# Fitting a minibinder to a response regulator

This site on a response regulator from Erythrobacter sp. poses a mixed chemical problem. Aromatic rings project from a helix, while nearby loops offer charged side chains and backbone groups. A binder must cover nonpolar surface while compensating any polar groups it cuts off from water.

Target sequence: MVAKLLKGCHILIVEDDFYQAQDIRDTLQQAGVEIVGCRATVPDLDEILERSKIDIALLDINLGDTQSFDFARALDAKGIPCVFLTGYDVTVVPNDLNYAKFISKPAEASAVITALHQVHSEAPKASGGGGQQVKS

Starting binder, 84 residues: SSRREAERALERLIEQFIRRRGGREPSIEEMIRFLINVAWTLRSGGEEPELARVIEERIEELLEEYPGDPSRLREYLRMVKSLQ

In silico complex, binder last:
Amino acid sequence: MVAKLLKGCHILIVEDDFYQAQDIRDTLQQAGVEIVGCRATVPDLDEILERSKIDIALLDINLGDTQSFDFARALDAKGIPCVFLTGYDVTVVPNDLNYAKFISKPAEASAVITALHQVHSEAPKASGGGGQQVKS
Amino acid sequence: SSRREAERALERLIEQFIRRRGGREPSIEEMIRFLINVAWTLRSGGEEPELARVIEERIEELLEEYPGDPSRLREYLRMVKSLQ
């Protein structure tokens, strides 16, 4: 049921725990999502965009000794919304990223799908990205 | 980086892992799972290719000693090695 909400959506996953990343990937693939990347570290955004579009990104806040906030800003500059995974209190989130949705770890599959759907459907720059609004 | 440097780095990673556990020796499975995560990070970033190789070799050695069915852990190792 909820799985159809993201069918055909192009999603990037950045999560440094292999087992959680694979669980999320499998769940989203069963929902018909196109996984354009699944990485433990922030990737080269331009390289991915040369191969595919990104409709939305799912980002762990903490990636080892670094944080994903600068990458989230790069995504925002290209009109790509994101959902954050966090083990910490969301009060440490930079003000310029208040638009983003946060999910506490450990994250259940349904919560991840719901959050991704909410962010995707609410994106102000979703021209053509969702596909749902351009179908006539 | 040289093979010897990678082997010393692996030793430090293992020592650090054990210290974070309060000095408690990990089971074979716990060690394999830790090393898979480290290899996953290295492969994702494209960093330290010799360290990644040394870690993957250590995982293979531990899989030979694994007392249970290693099939799922071998699948995870294959997935890590196929990324990048």

All structures and effects on binding described here are computed predictions, not measurements.

Initially, the binder's Arg33, Ile36 and Asn37 on helix 2 and Tyr76, Met79 and Val80 on helix 4 gather around the target's Phe18 and Tyr19. Farther along helix 2, Trp40 and Ser44 meet the target's loops. Each candidate mutates the best binder design so far.

## Val80Leu

This candidate ranks about level with the start. Leucine rests against target Phe18 as valine does, while binder Met79 loses contact with that ring. The extra carbon brings no evident benefit, and the starting design stays.

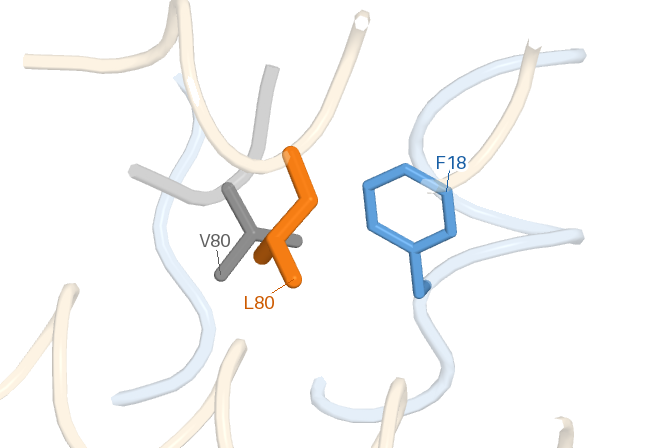
Val80Leu beside target Phe18, with the old side chain gray, the new one orange and the target blue. Throughout, dashed lines are the polar contacts of just the one model drawn; the discussion ignores those that don't recur across predictions.

## Asn37Asp and Val80Pro

The pair ranks far lower, with no reliable pose. Aspartate would bring negative charge near target Asp16 and Asp17, and proline could distort helix 4 beside target Phe18. Either might be responsible.

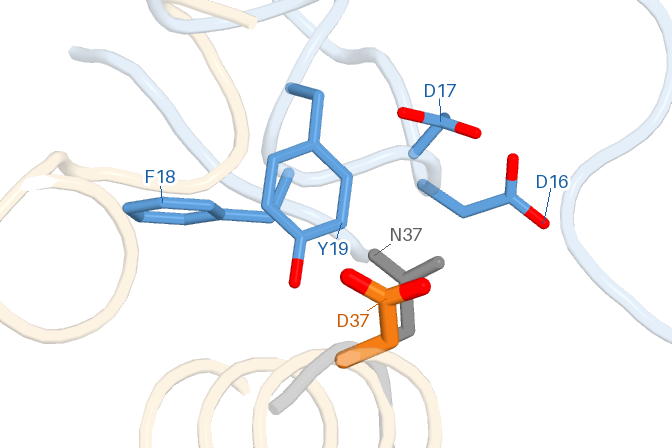
Asn37Asp laid onto the earlier pose, with target Asp16, Asp17, Phe18 and Tyr19.

## Val80Leu and Gln84Phe

This candidate is superior by the score, and both mutations carry forward. Leu80 keeps the contact with target Phe18. At the binder's tip, Gln84 has no steady partner, whereas Phe84 lies against target Arg39, whose flat charged group can suit an aromatic ring. Since Val80Leu alone is neutral, the gain probably comes from phenylalanine.

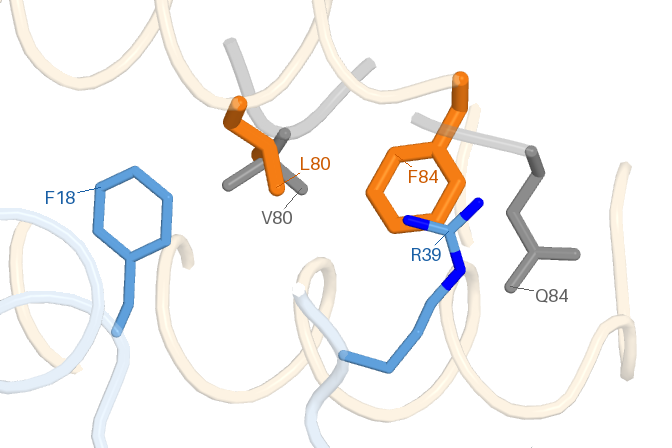
Val80Leu and Gln84Phe with target Phe18 and Arg39.

## Trp40Tyr

Tyrosine ranks higher and joins the best design so far. Tryptophan sits between the target's loops, hydrogen bonding to the Glu15 backbone. Tyrosine keeps that bond, adds one to the backbone of target Arg39, and trades contact with target Cys38 for Asp17. Binder Leu83 also gains contact with target Phe18 and Cys38. A smaller ring with a hydroxyl that can donate and accept hydrogen bonds seems suited to this polar spot.

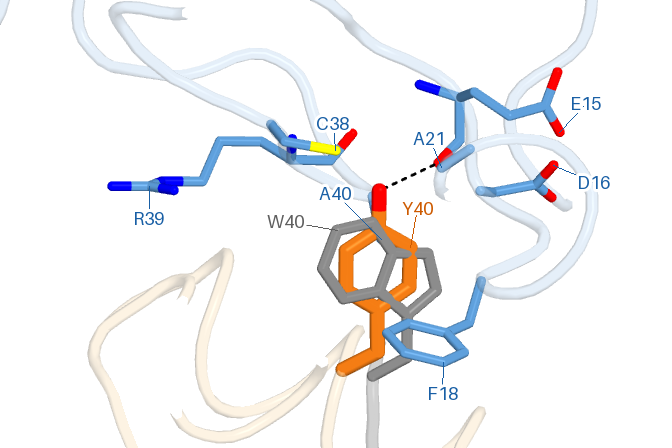
Trp40Tyr among target Glu15, Asp16, Phe18, Cys38, Arg39 and Ala40.

## Asn37Glu

The candidate ranks lower. Asparagine hydrogen bonds to target Asp17 and the backbone of target Phe18. Glutamate preserves the backbone bond but sets its negative charge beside Asp17, making repulsion the likely cost. Binder Tyr40 also loses contact with that aspartate.

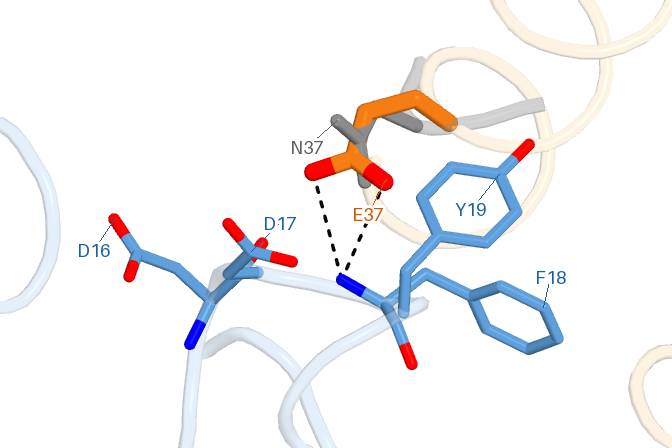
Asn37Glu near target Asp16, Asp17, Phe18 and Tyr19.

## Arg33Lys and Tyr76Gly

Together these are inferior by the score. Lys33 still touches target Tyr19, but its backbone no longer hydrogen bonds to it. Gly76 removes a ring that covers target Phe18 and Tyr19, and may loosen helix 4. New contacts from binder Met79 to target Phe18 and Arg25 apparently fail to compensate.

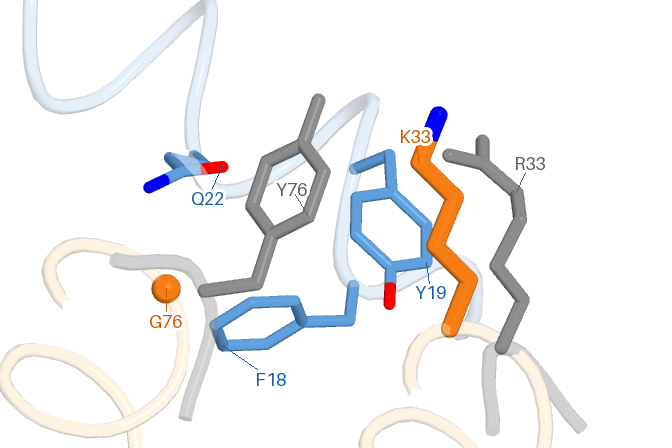
Tyr76Gly and Arg33Lys with target Phe18, Tyr19 and Gln22.

## Ser82Tyr and Phe84Val

This combination ranks far lower. Binder position 82 only grazes target Arg25 with either side chain. Val84 forms hydrogen bonds through its backbone to target Cys38 and Arg39, but the ring's packing against Arg39 is gone. That loss is a plausible cause, though Tyr82 may contribute.

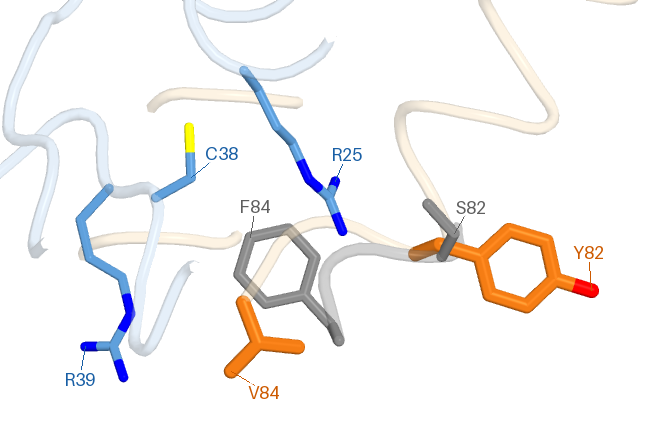
Phe84Val and Ser82Tyr with target Arg25, Cys38 and Arg39.

## Tyr40Ile and Met79Phe

By the score, this candidate is far inferior, and its placement is uncertain. Isoleucine lacks the hydroxyl with which Tyr40 reaches the backbone of target Glu15 and Arg39. Phenylalanine replaces a flexible chain beside target Gln22 with a rigid ring. Their effects cannot be separated.

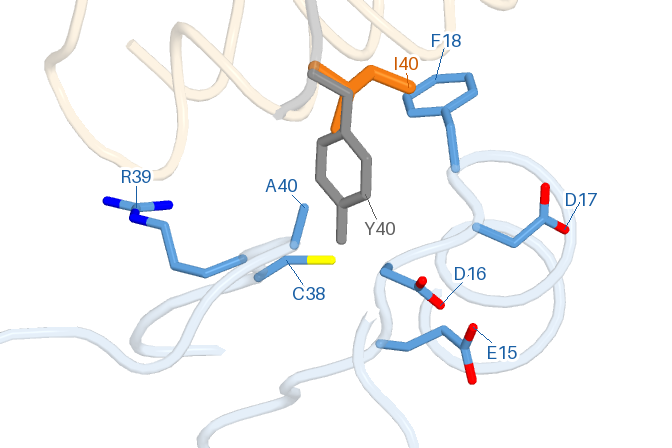
Tyr40Ile laid onto the earlier pose, with target Glu15 through Phe18 and Cys38 through Ala40.

## Arg33Asp and Leu83Tyr

The result ranks far lower. Asp33 still contacts and hydrogen bonds to target Tyr19. Tyr83 retains leucine's contacts with target Phe18, Arg25 and Cys38, adding hydrogen bonds to Gln22 and Arg25. Although binder Asn37 loses target Tyr19, the contacts do not explain so large a drop. Another acid near the target's aspartates may matter.

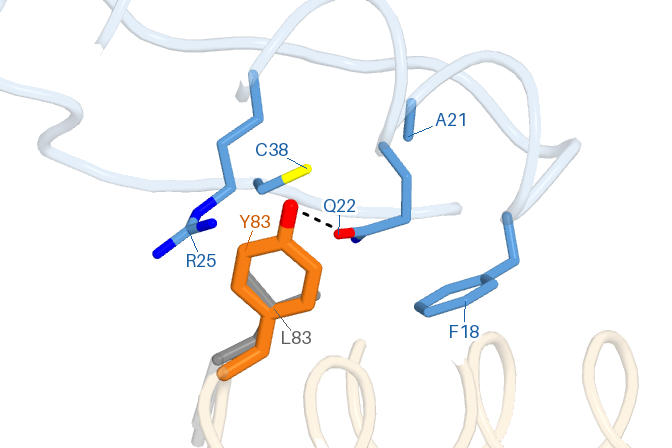
Leu83Tyr among target Phe18, Ala21, Gln22, Arg25 and Cys38.

## Ser44Ala and Phe84Tyr

These mutations rank far lower and leave no dependable model of the complex. Alanine removes the hydroxyl that bonds to the backbone of target Ala40, while tyrosine adds one to the ring beside target Arg39. Either small change could be disruptive.

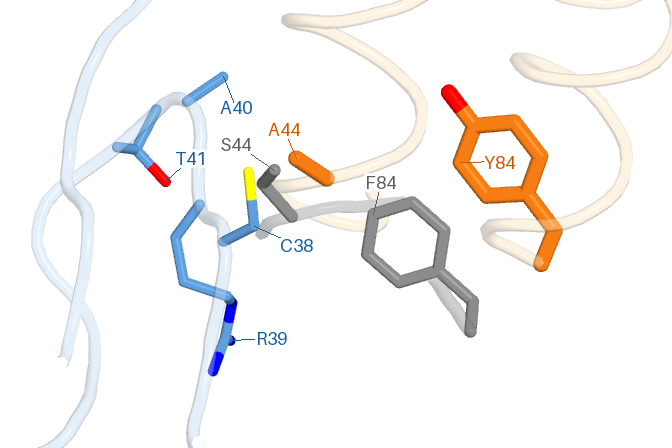
Ser44Ala and Phe84Tyr with target Cys38, Arg39, Ala40 and Thr41.

## Ile32Lys and Leu80Phe

The pair is far inferior by the score. Ile32 brushes target Tyr19, while Lys32 has no stable partner; Phe80, like leucine, meets target Phe18. Elsewhere, binder Arg33 gains a salt bridge to target Asp17 but loses its backbone bond to Tyr19, and binder Tyr40 loses its bond to target Glu15. This suggests an unfavorable shift across the interface.

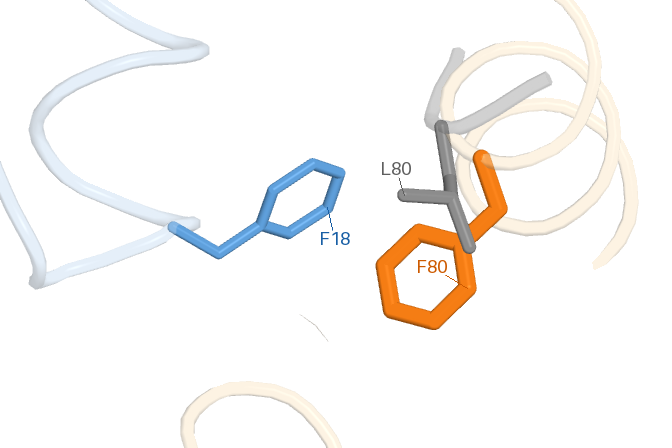
Leu80Phe beside target Phe18.

## Ile36Ala and Leu83Phe

This candidate ranks far below the best design so far. Ile36 spans target Phe18 and Tyr19, whereas alanine reaches only Phe18. Phe83 exchanges leucine's contact with target Phe18 for Gln22, and binder Asn37 loses target Tyr19. Thinner coverage of the target's aromatic pair may explain the decline.

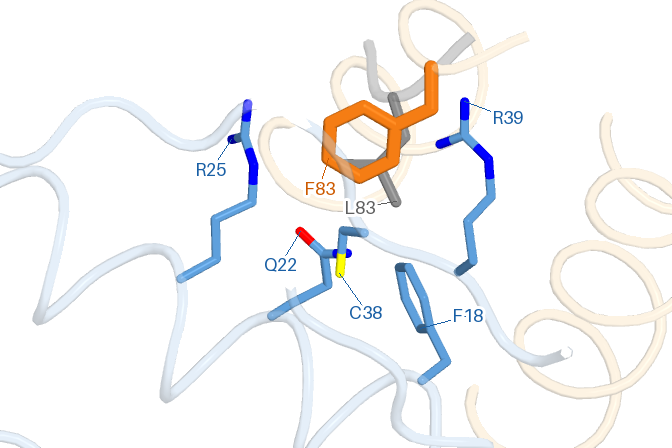
Leu83Phe with target Phe18, Gln22, Arg25, Cys38 and Arg39.

## Arg33Tyr and Asn37Gly

The score puts this pair far lower, and no trustworthy pose emerges. Glycine deletes the amide that bonds to target Asp17 and Phe18 and may weaken helix 2. Tyrosine might also fit poorly where arginine lies against target Tyr19.

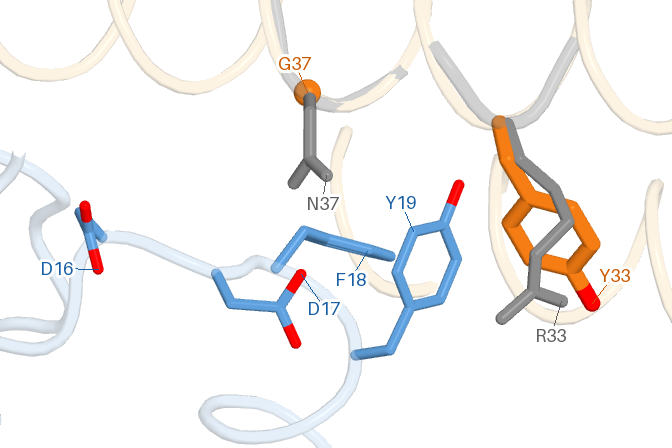
Arg33Tyr and Asn37Gly laid onto the earlier pose, with target Asp16, Asp17, Phe18 and Tyr19.

## Ile36Thr and Leu83Ile

This candidate is far inferior by the score and cannot be placed with confidence. Threonine would introduce a hydroxyl against target Phe18 and Tyr19. Isoleucine branches closer to the backbone than leucine, possibly spoiling the fit near target Arg25 and Cys38.

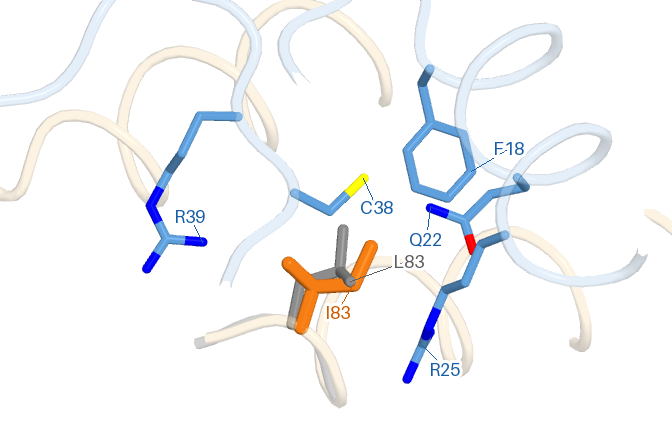
Leu83Ile laid onto the earlier pose, with target Phe18, Gln22, Arg25, Cys38 and Arg39.

## Asn37Gln and Gly45Ser

The pair ranks higher, and both mutations are kept. Gln37 retains the bond to the backbone of target Phe18 and, instead of bonding to target Asp17, lies against it and reaches the Asp16 backbone. Ser45, like glycine, only skims target Thr41. Binder Tyr40 gains a bond to the backbone of target Ala40, while binder Leu83 leaves target Phe18. The longer neutral amide is a plausible source of the gain, but it is not tested alone.

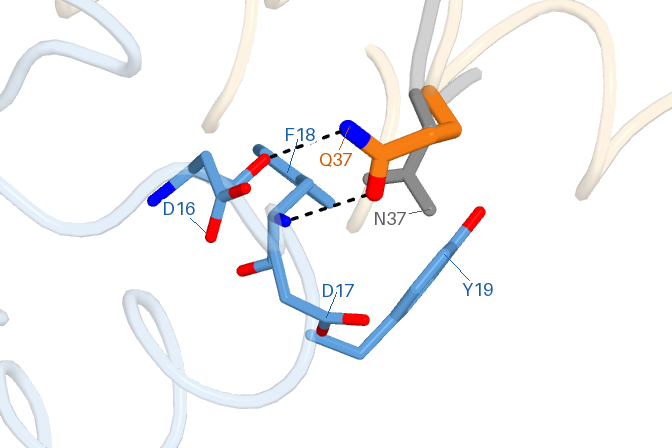
Asn37Gln with target Asp16, Asp17, Phe18 and Tyr19.

## Gln37Gly and Leu83Tyr

This candidate ranks lower. Glycine gives up glutamine's bonds to the backbone of target Asp16 and Phe18. Tyr83 keeps leucine's partners and adds target Phe18 and Gln22, hydrogen bonding to the latter. These additions may fail to offset the missing amide, or the ring may carry its own cost.

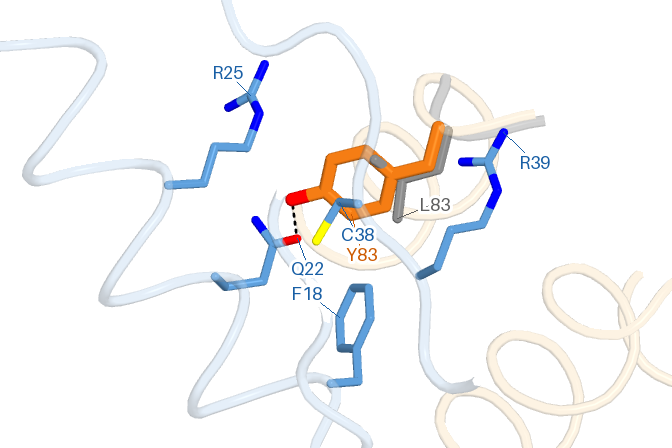
Leu83Tyr with target Phe18, Gln22, Arg25, Cys38 and Arg39.

## The resulting design and what the target favors

The best design overall carries Asn37Gln, Trp40Tyr, Gly45Ser, Val80Leu and Gln84Phe. It ranks far higher than the start, with a confidently predicted interface.

Final sequence: SSRREAERALERLIEQFIRRRGGREPSIEEMIRFLIQVAYTLRSSGEEPELARVIEERIEELLEEYPGDPSRLREYLRMLKSLF

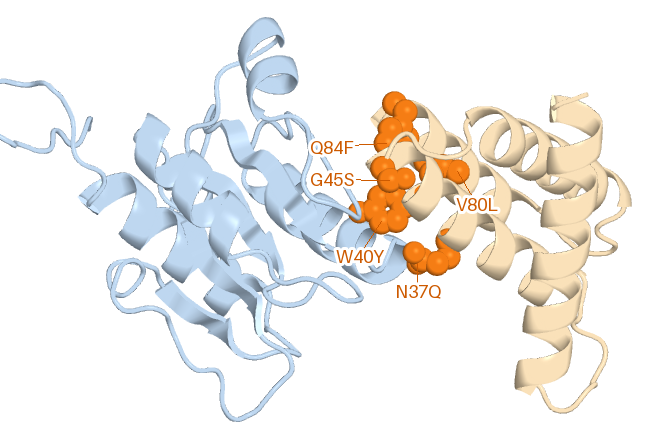
The final complex, with the target pale blue, the binder pale orange and side chains that differ from the start as orange spheres.

The predictions favor neutral polar side chains that reach the target's backbone: glutamine at binder position 37, tyrosine at 40 and serine at 44. Tyr40 has the clearest support, since it improves the ranking alone. Around target Phe18 and Tyr19, the favored binder keeps largely nonpolar packing from Ile36, Tyr76, Leu80 and the long chain of Arg33. Its aliphatic Met79 and Leu83 cover target Gln22, Arg25 and Cys38, and its Phe84 lays a ring against target Arg39.

The predictions disfavor an acid at binder position 37, beside the target's aspartates. Less certainly, because the mutations come in pairs, they argue against trimming positions 36, 37 or 76, losing the ring at 40 or the hydroxyl at 44, and replacing Leu83 or Phe84. Extra hydrogen bonds do not guarantee a higher rank; the favored designs combine bonds to the target's backbone with continued coverage of its aromatic pair.